# Mutating a helical minibinder against a Thermaceae DUF4154 protein

A helix-borne glutamine stands out in this site on the DUF4154 domain-containing protein from Thermaceae: the second and third helices of the 92-residue starting minibinder both hydrogen-bond to it.

Target sequence: MRGGLRQWGALLAALAALAPGSLPARAQAPLPLGGDFRPHAQVLGREEEVQRFVAYRTQSLLLVGSTPPFGGLERLLAGKSLTVVTGEADRGALAWLQGARYSLRLLPGRVRGGFLLADDRYLIARQQERWLLLDHPPTVVAIKQQLLLALQGAGR

Starting binder: SKRKKRILKKIKKLDKKLRKFGKNNSSGKILRAILKFYLGEYHRRERERERDERLSEREKEREREADEAELEAIVNILEAILDLKEEKKKRR

Predicted complex (target, then binder):
Amino acid sequence: MRGGLRQWGALLAALAALAPGSLPARAQAPLPLGGDFRPHAQVLGREEEVQRFVAYRTQSLLLVGSTPPFGGLERLLAGKSLTVVTGEADRGALAWLQGARYSLRLLPGRVRGGFLLADDRYLIARQQERWLLLDHPPTVVAIKQQLLLALQGAGR
Amino acid sequence: SKRKKRILKKIKKLDKKLRKFGKNNSSGKILRAILKFYLGEYHRRERERERDERLSEREKEREREADEAELEAIVNILEAILDLKEEKKKRR
Repeated sequence: MRGGLRQWGALLAALAALAPGSLPARAQAPLPLGGDFRPHAQVLGREEEVQRFVAYRTQSLLLVGSTPPFGGLERLLAGKSLTVVTGEADRGALAWLQGARYSLRLLPGRVRGGFLLADDRYLIARQQERWLLLDHPPTVVAIKQQLLLALQGAGR
Repeated sequence: SKRKKRILKKIKKLDKKLRKFGKNNSSGKILRAILKFYLGEYHRRERERERDERLSEREKEREREADEAELEAIVNILEAILDLKEEKKKRR
């Protein structure tokens, strides 16, 4: 059980090295870890379960890729913000969001994805005919920061 | 299981790519740290499950499937992030 805390510390320390000026002196020092920072994952068997979670439990959405992990996401955006990070070559694949209000961030080429980050806490991904819902803020923040770094390099 | 075997093969390939990318790029080291974290959690849960005398075989199988789903999703996401970072590197 204790190995997860050390590995999590390595993850947090690695995150601390990424953002110039957002952490003291870009130190590689480990961030403090509580014993409560374990990932919690659920595998949801019905699409309506993930739709209800997004509809009622989330506010700020970031879609990576051009394909949503579940159908009907475009109808759940009332009262929410959506940012899409995808590839320049994937722009046409966003037709399903026609008429929706969202922020678009483009990277060169294609972005293979179709997963959703929410509220710097949740990750939602499709697993065949099921849906992974991961609740782990440090992982979500790490992934988001890697996307932001890639966008900075692309001039966006 | 066959799914576990497939996932571990993907992890081996991904780890090799991340090591190469990370030699000259701190993002590769970060992505590799995430991979190692979730692989470590997977093995830790596997060991704990093997020792837990309170779980039925059906409960153990259910937990195994959820752990495999988590690990595979992380691997697929890290592959996607690496792919987009490799495209950026080639262009500039």

All structures and binding effects here are computed predictions, not measurements. Each trial mutates the reference, the best design so far.

## Trial 1: Leu84 to Ile

The Leu84 to Ile variant is assessed first, and its predicted binding is far stronger than the starting design's. Either side chain on binder helix 3 rests against target Leu107 and Val111, so the branching of isoleucine may simply fit this nonpolar patch better. Binder Arg45 and Lys88 also gain hydrogen bonds to the target backbone. This variant becomes the reference.

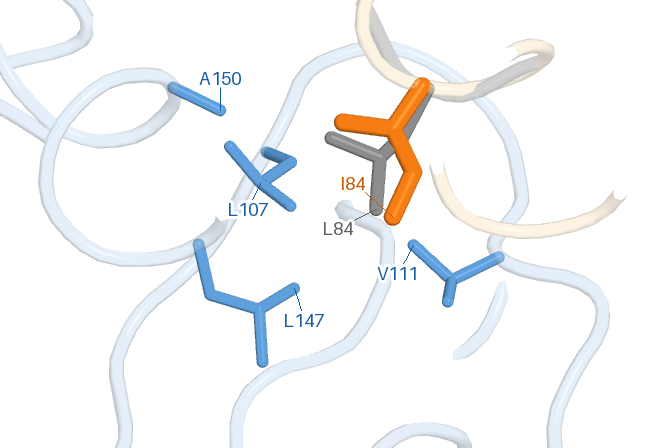
Binder Leu84 (gray) to Ile (orange), with target Leu107, Val111, Leu147 and Ala150 (blue). Here and below, any dashes link polar atoms that lie close in one sampled model; the text counts only contacts that most of the models share.

## Trial 2: Asp83 to His

Once Asp83 to His is introduced, the modelled interaction persists about unaltered. The salt bridge from helix 3 to target Arg112 gives way to a glancing contact. The binder shifts and gains contacts with target Val43 and Gln127, which may compensate. Asp83 stays.

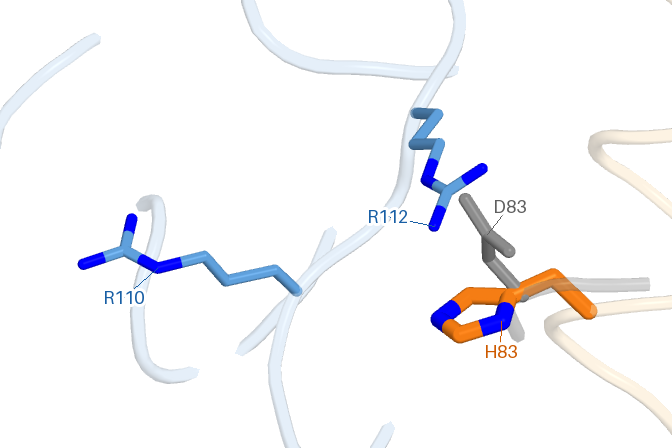
Asp83 to His, beside target Arg110 and Arg112.

## Trial 3: Leu31 to Lys, Phe37 to Tyr, Ile81 to Met

This triple variant probably binds far less strongly. In the reference, binder Leu31 grazes target Gln146, Phe37 lies against target Pro39 and His136, and Ile81 meets target Ile143. The variant cannot be placed reliably. Added polarity on helix 2 may be costly, but no mutation is isolated, and none is kept.

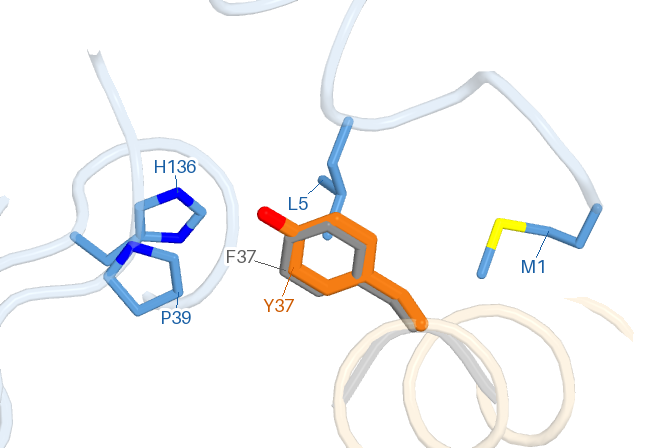
Phe37 to Tyr, overlaid on the reference pose near target Pro39 and His136.

## Trial 4: Tyr38 to Val

The Tyr38 to Val mutation greatly hurts predicted binding. The tyrosine on helix 2 covers target Pro39 and Thr139 and hydrogen-bonds to His136 and Thr139. Valine gives no dependable complex, plausibly because it is too short to replace the ring. The reference stands.

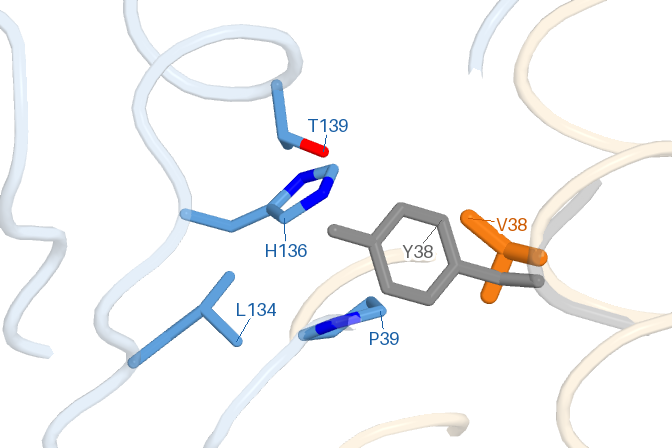
Tyr38 to Val, overlaid on the reference pose near target Pro39, His136 and Thr139.

## Trial 5: Glu48 to Asp, Ala80 to Tyr, Ile81 to Tyr

These mutations yield a binder expected to grip the target far less firmly. Beforehand, binder Glu48 forms a salt bridge with target Arg38, while Ala80 and Ile81 face target Arg112 and Ile143. Afterwards, the docking is uncertain. Adjacent tyrosines may crowd the interface, or the shorter acid may fall short. All are dropped.

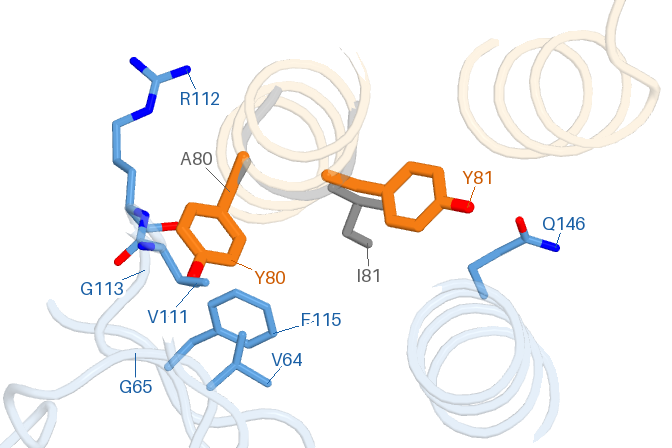
Ala80 to Tyr and Ile81 to Tyr, overlaid on the reference pose near target Arg112, Phe115 and Gln146.

## Trial 6: Leu31 to Trp, Glu79 to Lys

Here the variant pairs Leu31 to Trp with Glu79 to Lys, and its computed binding is far weaker than the reference's. The original residues only brush target Gln146 and Arg112, respectively, and no trustworthy pose emerges without them. Bulk near the glutamine or positive charge near the arginine could be responsible. Neither mutation is kept.

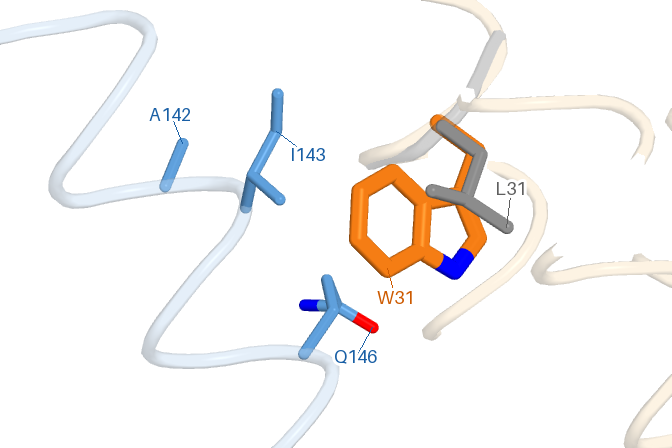
Leu31 to Trp, overlaid on the reference pose near target Ala142, Ile143 and Gln146.

## Trial 7: Lys85 to Glu

Once Lys85 becomes Glu, the predicted interaction weakens. The lysine on helix 3 lies along target Gln146 and hydrogen-bonds to its side chain and backbone. Glutamate hardly reaches it and cannot donate to a backbone carbonyl, which likely explains the decline. Binder Lys88 loses hydrogen bonds too. Lys85 stays.

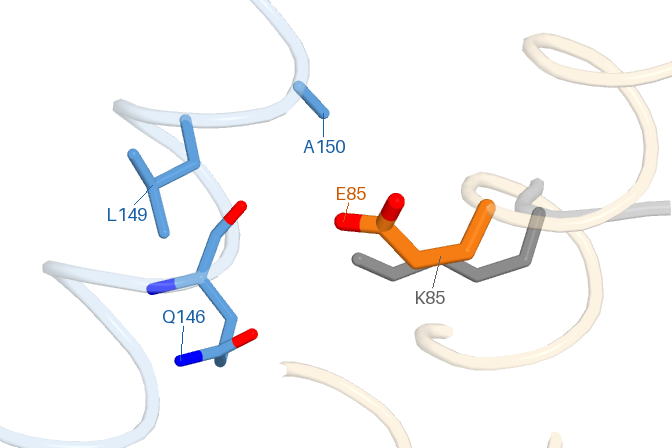
Lys85 to Glu, beside target Gln146, Leu149 and Ala150.

## Trial 8: Ser27 to Leu

The Ser27 to Leu variant probably binds much less strongly. The serine on helix 2 hydrogen-bonds to target Gln146. Leucine is larger and has no hydroxyl, and either difference may explain why the binder finds no reliable placement. It is discarded.

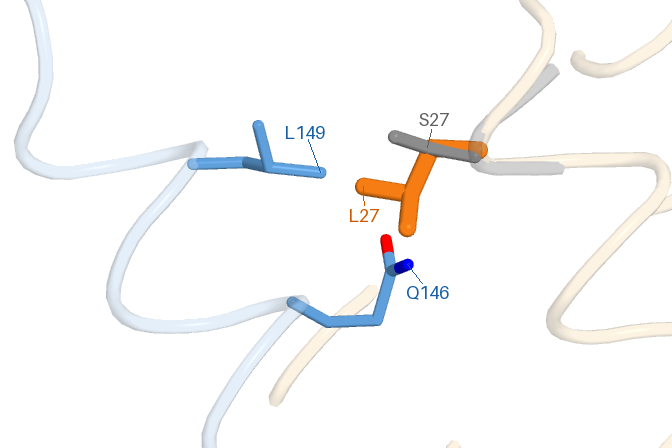
Ser27 to Leu, overlaid on the reference pose near target Gln146 and Leu149.

## Trial 9: Ser27 to Lys

Changing Ser27 to Lys badly hurts modelled binding. Lysine leans on target Leu149 instead of bonding to Gln146. The pose moves, and binder Lys85 loses its bond to that glutamine's backbone. Together with the leucine result, this suggests a need for a small polar residue. Ser27 stays.

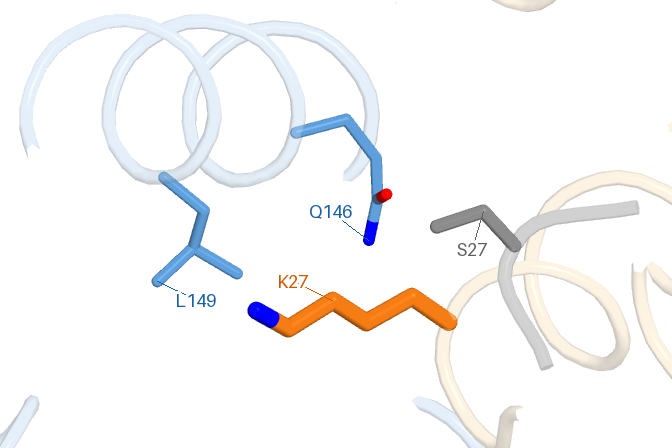
Ser27 to Lys, beside target Gln146 and Leu149.

## Trial 10: Ile81 to Phe

Ile81 to Phe yields a binder predicted to hold the target far less firmly. The ring on helix 3 keeps the contact with target Ile143 and adds Gln146 and Leu147, but binder Lys85 loses its hold on Gln146. The added packing seems to displace a more valuable polar interaction. The reference is unchanged.

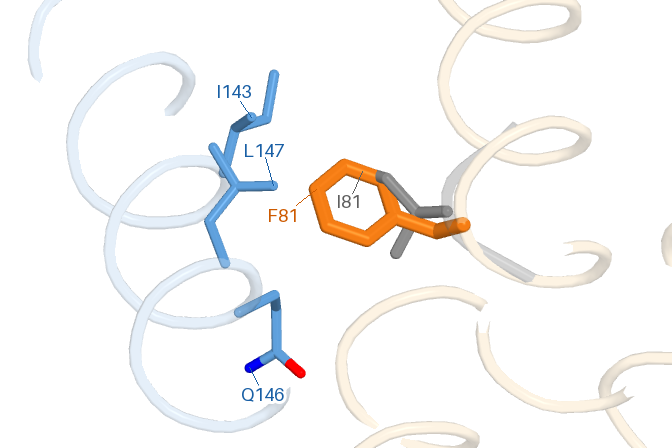
Ile81 to Phe, beside target Ile143, Gln146 and Leu147.

## Trial 11: Ala80 to Thr, Lys88 to Leu

The variant assessed here carries Ala80 to Thr and Lys88 to Leu, and its predicted binding is stronger than the reference's. Where alanine only skims target Arg112, threonine hydrogen-bonds to its backbone. Further along helix 3, Leu88 trades lysine's bonds to the target backbone for nonpolar packing against target Pro108, Ala150 and Ala154. Either mutation could drive the gain, and both are carried forward.

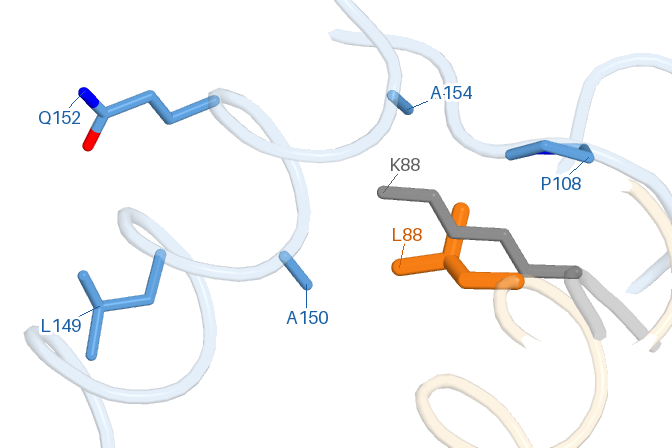
Lys88 to Leu, beside target Pro108, Ala150 and Ala154.

## Trial 12: Ile30 to Val

With Ile30 to Val introduced, the computed interaction is essentially unchanged. The shorter side chain on helix 2 loses target Leu12 but still meets Gln146, suggesting that the Leu12 contact contributes little. Ile30 stays.

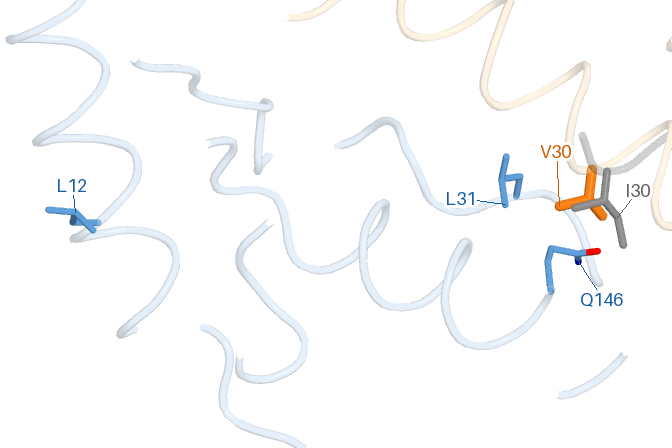
Ile30 to Val, beside the target's Leu12, Leu31 and Gln146.

## Trial 13: Glu72 to Asp

The Glu72 to Asp variant probably binds about as strongly. On helix 3, aspartate turns a marginal contact with target Gln127 into a hydrogen bond, while binder Arg3 loses its own bond to that residue. The exchange appears to cancel out, and Glu72 stays.

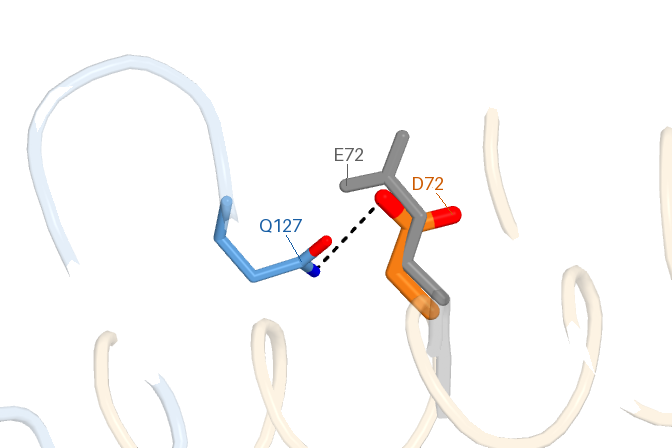
Glu72 to Asp, beside target Gln127.

## Trial 14: Ile30 to Thr, Ala66 to Tyr, Glu87 to Phe

This combination is roughly neutral for predicted binding. Binder Tyr66 settles against target Val43, and Phe87 adds target Gly109 to the existing Pro108 contact. Meanwhile, binder residues 30 and 88 lose target Leu12 and Ala154, respectively. Gains and losses may balance, and the reference stands.

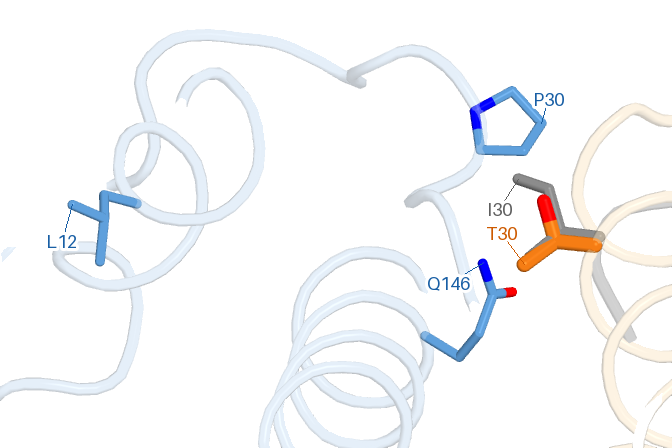
Ile30 to Thr, beside the target's Leu12, Pro30 and Gln146.

## Trial 15: Tyr38 to Phe, Glu70 to Ala, Thr80 to Gly

These mutations yield a binder expected to grip about as firmly as the reference. Binder positions 38 and 80 lose their hydrogen bonds, and position 70 leaves target Ala41 and Leu134. In a shifted pose, Phe38 lies against target Leu134 and Thr139. Given the valine result, the ring may matter more than the hydroxyl, although new contacts elsewhere could mask a cost. None is kept.

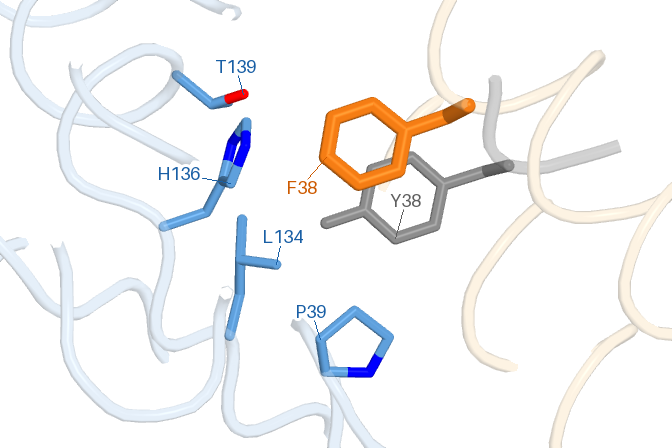
Tyr38 to Phe, beside target Pro39, Leu134, His136 and Thr139.

## Trial 16: Ser26 to Pro, Tyr38 to His, Ile81 to Leu

Assessed together, these mutations give stronger predicted binding than the reference. Binder position 26 makes no lasting target contact before or after. His38 keeps the packing against target Pro39 and Thr139 and the hydrogen bond to Thr139, but not the bond to His136. Leu81 reaches target Leu147 as well as Ile143. On helix 2, binder Ile30, Leu31 and Ile34 gain contacts with target Leu18, Gln146 and Ala142, respectively. The credit cannot be divided, and all three mutations are kept.

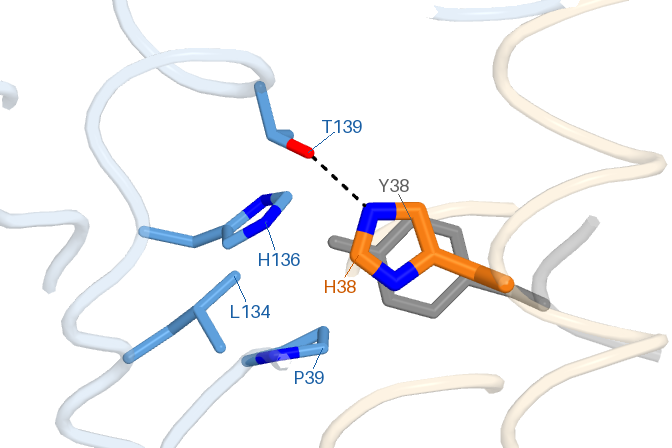
Tyr38 to His, beside target Pro39, Leu134, His136 and Thr139.

## The design with Pro26, His38, Thr80, Leu81, Ile84 and Leu88

The best design overall comes from trial 16 and is predicted to bind far more strongly than the start, with a confidently modelled interface.

Final binder: SKRKKRILKKIKKLDKKLRKFGKNNPSGKILRAILKFHLGEYHRRERERERDERLSEREKEREREADEAELEAIVNILETLLDIKEELKKRR

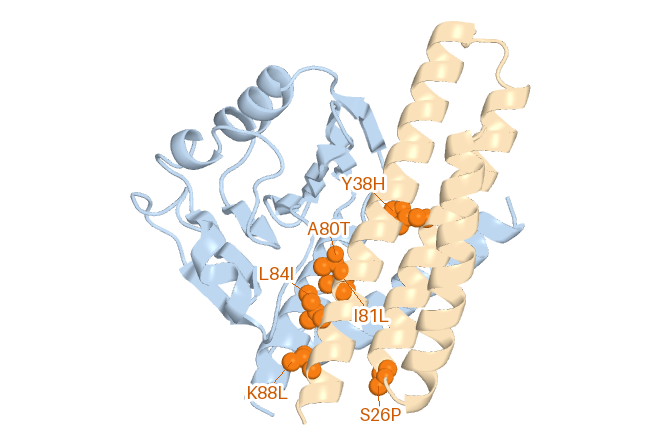
The final complex, with the target pale blue, the binder pale orange and the mutated side chains as orange spheres.

## What this target wants

The predictions favor preserving the hydrogen bonds to target Gln146, from a small polar serine at binder position 27 and a long donor, lysine, at 85. Along helix 3 they favor branched aliphatic side chains: Ile84 against target Leu107 and Val111, Leu81 against Ile143 and Leu147, and Leu88 against Pro108, Ala150 and Ala154. Only Ile84 is supported in isolation; those leucines and Thr80 arrive in combinations. Binder position 38 appears to need a ring against target Thr139.

Binder positions 30, 72 and 83 tolerate the substitutions tried. The predictions argue against large residues at 27, valine at 38, aromatics at 81 and an acid at 85. Lysine or tryptophan at 31 is also suspect, though neither is tested alone.